# A nanobody against primosomal replication protein N, one swap at a time

The surface this nanobody covers on primosomal replication protein N from Derxia is made of a proline-bearing loop, neighbouring strands and the start of the C-terminal tail. Its side chains are mostly small or nonpolar. The structures and binding effects described here all come from computation, and none has been measured.

Target: MTRESTATAQAPSNTVVLAAQIVERGQVRYTPAGVPVLELRLGHASQCIEAGAPRQVAFEAAAVALGPMALRADAAPAGCTLRFEGFLAQKSLKSKTLVIHITNISAPVADT

Starting nanobody: EVQLVESGGGLVQAGGSLRLSCVASGITVSTNFMAWYRQPPGNERDWVATIYKSWIEYADSVKGRFTVSRDNAKNTLYLQMNSLEPEDTATYYCWDFQNNIWGQGTLVTVSS

Predicted structure:
């Protein structure tokens, strides 16, 4: 048996990578199946290059973490900048609001 | 076993300076994502500064007054605090992201 499910291939891409701070964090809750869930708000600010010119970008985004990632996000302290990876999904089937589903939290990218 | 031990706190007059130390064992401060936090009396912990390789970041409230650094030979993280004000009174903690470990804290009291 390998892992089968192996390194998961995602045929169409849906990936978010964001340097952000936890600006708001809810309480860990559990689904009826016992899966932990944590809702977060992430704050981001940076300067990006768009059409050859610098642009200031700042926003907050809703995020959620499930399973072991919920426990990791709950333990992470607020305020400092962290690197979040994940994918976008609708908040619910009837909502047009997007939420970042966090799949990894790591140190921000360091210069070499 | 990972351990972080802060020291260097004490009583200082407003406008004064103080240097805090965080001696680490079981990890390597030069490669780990490390941060300073502080907890004012009766309040929650607030982020102060982060250091990771060449990445250094400060909270707005301390920019220009506090400097984080490290001594790799002594495996020690420092926080140099200048132009101290009574609002800087807090217990100061160092934190290691990789293991999610906190030190015991060192108390800084700034009198007017």

Numbering runs sequentially along each chain, not by an antibody scheme. At the start, the binder's Y37, W47, W95 and W102 gather around the target's P77–C80 loop. Its F33 and F97 meet the strands near target L82, while CDR2 reaches target T81 and the tail, from A107 to D111.

## 1. Y52K

The binder's Y52, in CDR2, rests against A107 and A110 in the target's tail. With lysine there, the mutant is predicted to bind better. K52 keeps A107, reaches V109 and forms a salt bridge with D111. A slim, flexible chain may suit the tail better than a rigid ring, with the charge pairing a possible bonus. Y52K is carried forward.

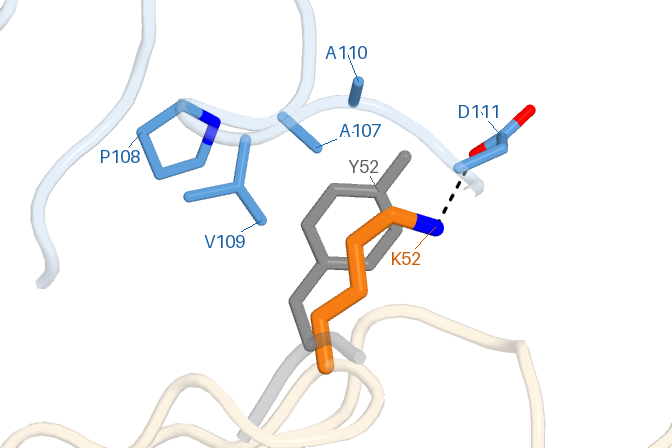
Y52K beside target A107 to D111, with the old side chain gray, the new one orange and target residues blue. Here and below, any dashes link polar atoms that lie close in one sampled model; the description keeps to bonds found in a majority of the models.

## 2. N100M

In CDR3, N100 only grazes the target's R72 and A75. Swapping it for methionine makes the modelled interaction weaker. M100 settles against target L71 and R72, but the whole pose moves. Among other changes, binder F33 trades target P108 for S106, and binder Y37 moves its backbone hydrogen bond from target A78 to A75. The rearrangement may cost more than the new packing earns, and N100 stays.

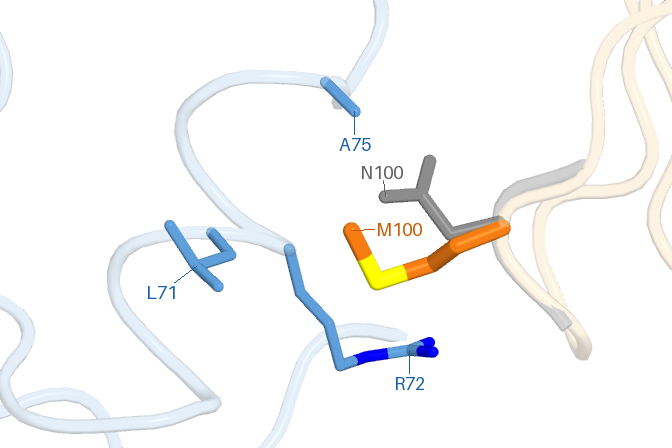
N100M near target L71, R72 and A75, with the old binder overlaid on the new pose.

## 3. F97L

Binder F97, also in CDR3, lies against the target's R72, L82, I105 and S106. The leucine mutant ranks far worse and has no reliable pose, so its contacts cannot be read. Leucine is still hydrophobic, but it probably cannot cover these strands as a broad, flat ring does.

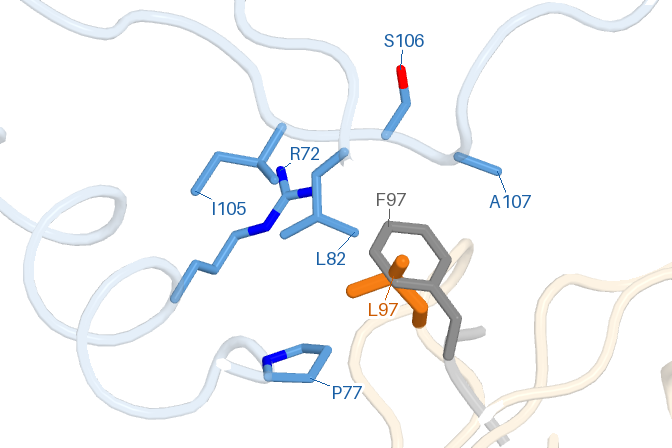
F97L with target R72, P77, L82, I105, S106 and A107.

## 4. E57V

E57, in CDR2, makes a hydrogen bond to the target's T81. Valine in its place comes out far behind in the prediction, with no dependable placement on the target. Its short hydrocarbon side chain cannot hydrogen bond, which suggests that the link to T81 helps to hold the binder in position.

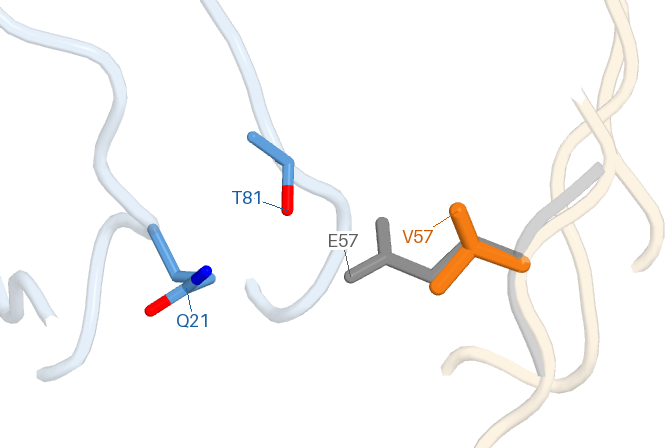
E57V near target Q21 and T81, with the mutant overlaid on the earlier pose.

## 5. Q98E

The binder's Q98, in CDR3, has no lasting contact with the target. Changing it to glutamate adds a negative charge, and the mutant is predicted to bind better. E98 finds no steady partner either, and its neighbour F97 loses touch with target R72, so the contacts do not explain the gain. Q98E joins Y52K in the best design so far.

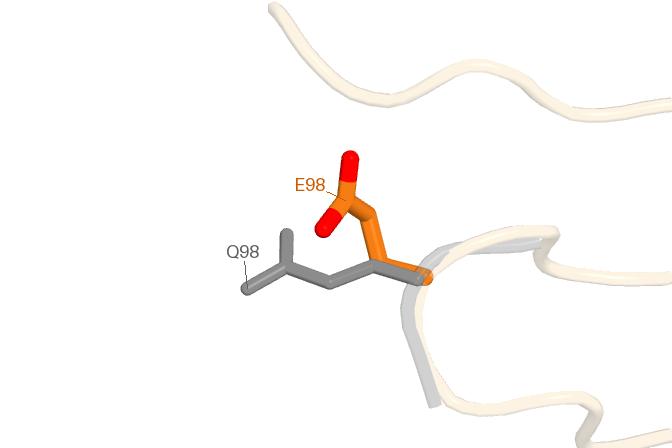
Q98E, with no target residue close enough to draw.

## 6. N100M

Methionine is now tried alongside E98, in a design where N100 just brushes target A75. The prediction hardly moves. M100 lies against the target's R72, A75 and A76, while binder W95 loses its contact with target C80. The gain and loss may cancel, and the swap is not kept.

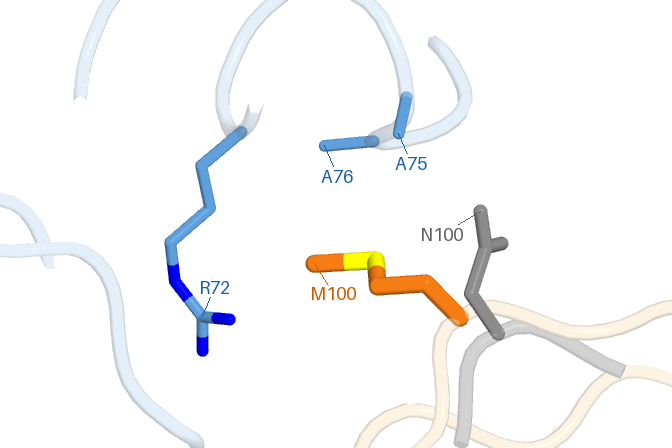
N100M beside target R72, A75 and A76.

## 7. F97L

With E98 in place, F97 covers the target's L82, I105 and S106. Replacing it with leucine again makes the modelled interaction much weaker and leaves the pose uncertain. F97 no longer touches R72 in this background, so its value more likely lies in covering the strands.

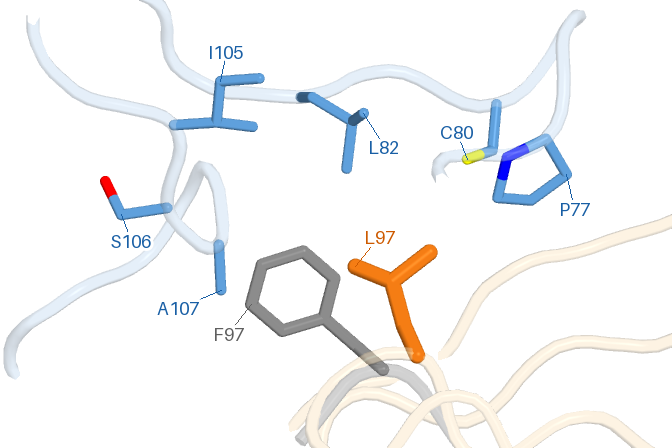
F97L overlaid on the earlier pose, with target P77, C80, L82 and I105 to A107.

## 8. W55M

The tryptophan at binder position 55, in CDR2, leans on the target's P108 and V109. A methionine here is predicted to bind far worse, and no trustworthy pose emerges. Aromatic faces stack well on proline rings, and a flexible chain is probably a poor substitute.

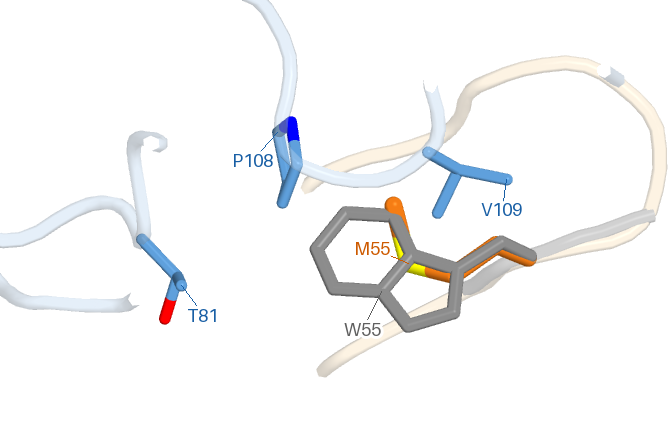
W55M overlaid on the earlier pose, near target T81, P108 and V109.

## 9. E57Y

This swap puts tyrosine in place of E57, the hydrogen-bond partner of target T81. The mutant ranks far worse, without a convincing pose. Tyrosine can hydrogen bond, but its hydroxyl sits at the end of a bulky ring. Taken with the valine result, this suggests that the site needs glutamate's particular reach or charge.

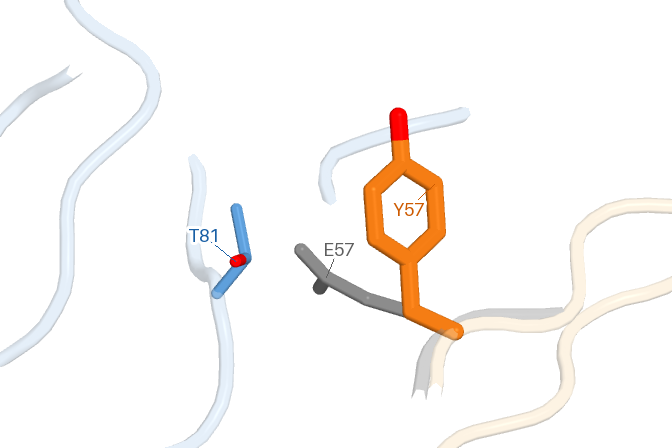
E57Y overlaid on the earlier pose, next to target T81.

## 10. T50S

T50, in the binder's CDR2, makes only glancing contact with target C80. Serine, which keeps the hydroxyl and drops a methyl group, comes out ahead in the prediction. S50 touches C80 just as lightly, so the contacts offer no clear reason. The best design so far now carries Y52K, Q98E and T50S.

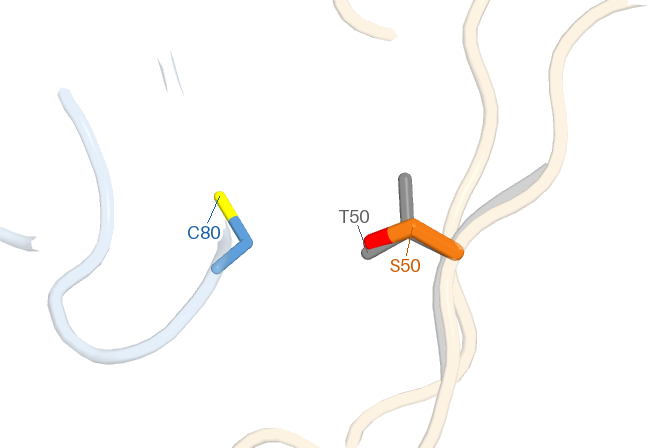
T50S beside target C80.

## 11. W55F

In this design, binder W55 rests on target P108. With phenylalanine the modelled interaction gets weaker, though the loss is less severe than with methionine. F55 still meets P108 and also touches V109. An aromatic ring seems enough to preserve the pose, while tryptophan's larger face may cover the proline better. W55 remains.

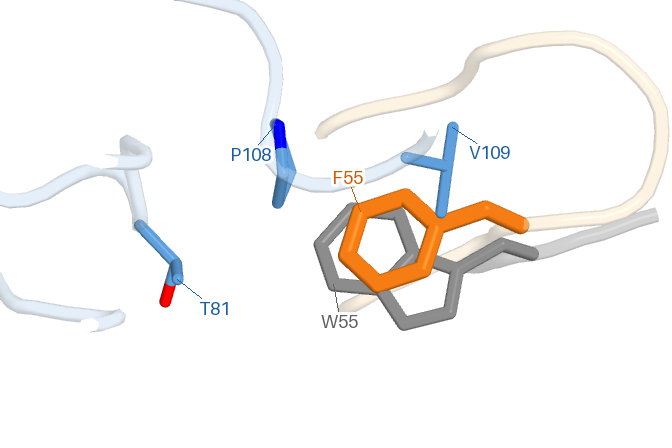
W55F with target T81, P108 and V109.

## 12. N100M

N100, still only skimming target A75, is swapped for methionine in the design that carries S50. The mutant ranks about the same. M100 reaches target R72 and A76, yet in no background tested has extra packing here brought a predicted benefit. Asparagine is retained.

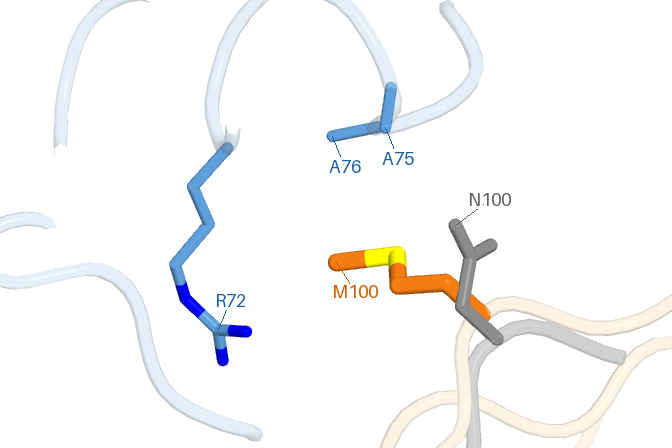
N100M near target R72, A75 and A76.

## 13. K52L

By now, binder K52 lies against target A107 and no longer shows its salt bridge to D111. Leucine leaves predicted binding essentially unchanged, and touches A110 instead. Since an uncharged residue does as well, the earlier gain at this position may owe more to removing tyrosine's ring than to adding a charge. K52 stays.

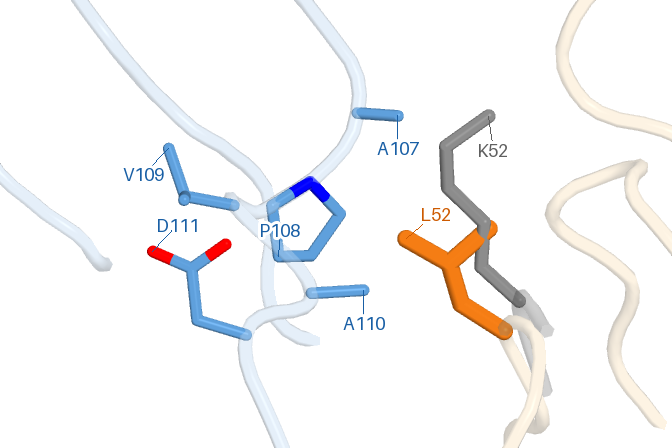
K52L along the target's tail, from A107 to D111.

## 14. F97Q

Binder F97 now sits on the target's L82, S106 and A107. The glutamine mutant falls far behind in the prediction and cannot be placed with confidence. A flexible polar amide is likely a poor cover for the greasy side chain of L82, and like leucine it lacks a ring.

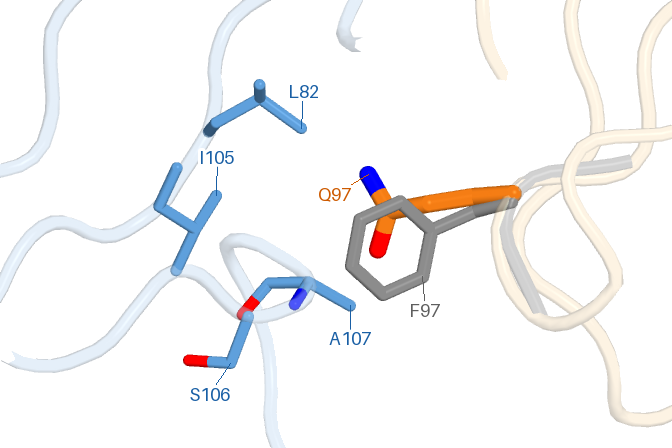
F97Q overlaid on the earlier pose, with target L82, I105, S106 and A107.

## 15. W95L

W95, in CDR3, presses against P77 and C80 in the target's loop. With leucine, the binder is predicted to bind far worse. L95 merely brushes target A75, and the pose slides. Binder Y37 leaves P77 and moves its backbone hydrogen bond from A78 to A75, while binder F33 gives up P108 for P77 and S106. The large indole ring probably keeps the loop seated, and it stays.

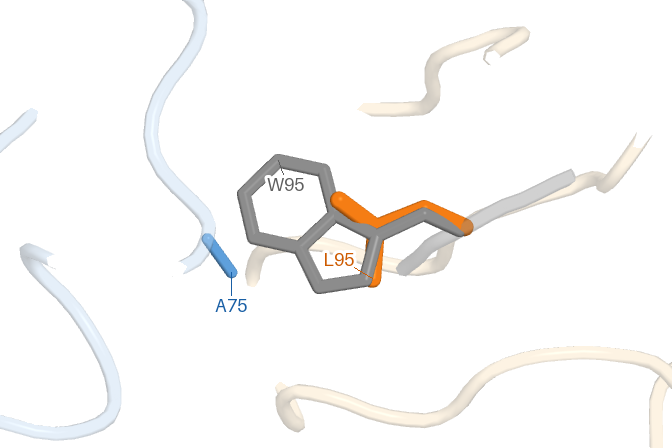
W95L near target A75, with the old binder overlaid on the new pose.

## 16. F97H

Histidine offers a smaller, more polar ring in place of F97, which covers target L82, S106 and A107. The modelled interaction becomes much weaker, with no reliable pose. Read alongside leucine and glutamine, this suggests that neither a ring nor hydrophobicity is enough alone, and that phenylalanine works by supplying both.

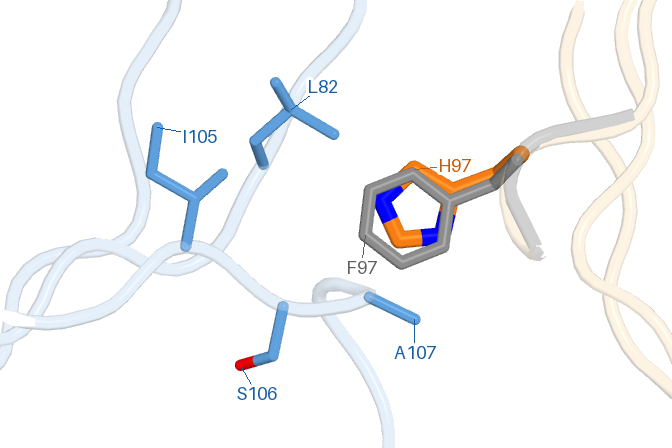
F97H overlaid on the earlier pose, beside target L82, I105, S106 and A107.

## What this target wants

The best design overall carries T50S, Y52K and Q98E. It ranks far better than the starting nanobody, and its interface is predicted with confidence.

Final nanobody: EVQLVESGGGLVQAGGSLRLSCVASGITVSTNFMAWYRQPPGNERDWVASIKKSWIEYADSVKGRFTVSRDNAKNTLYLQMNSLEPEDTATYYCWDFENNIWGQGTLVTVSS

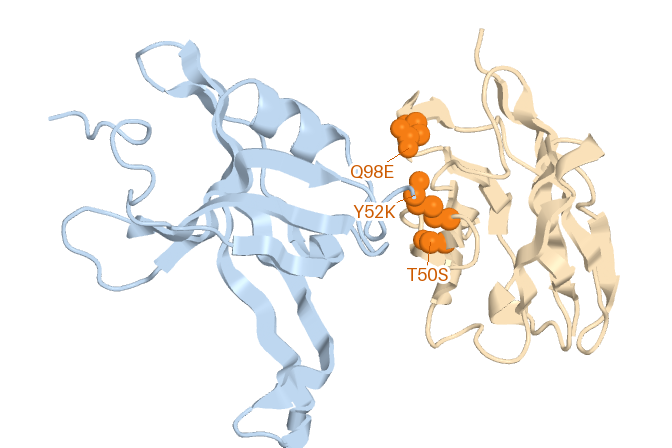
The whole final complex, with the target pale blue, the binder pale orange and the side chains that differ from the start as orange spheres.

The predictions favor large aromatic side chains on the target's prolines and nonpolar strand surface: the binder's W95 on P77 and C80, F97 on L82, S106 and A107, and W55 on P108. They also favor glutamate at binder position 57, hydrogen bonded to target T81. The binder's F33, Y37, W47 and W102 complete the modelled interface, with Y37 bonding to the backbone of target A78, but none of them was swapped.

The room for change lies in the lighter contacts. Lysine or leucine suits binder position 52, and serine at 50 and glutamate at 98 are preferred for reasons the contacts leave open. The predictions argue against shrinking the rings at 55, 95 or 97, making 97 polar, or trading E57 for valine or tyrosine. Methionine at 100 adds contacts, but at best leaves predicted binding where it was.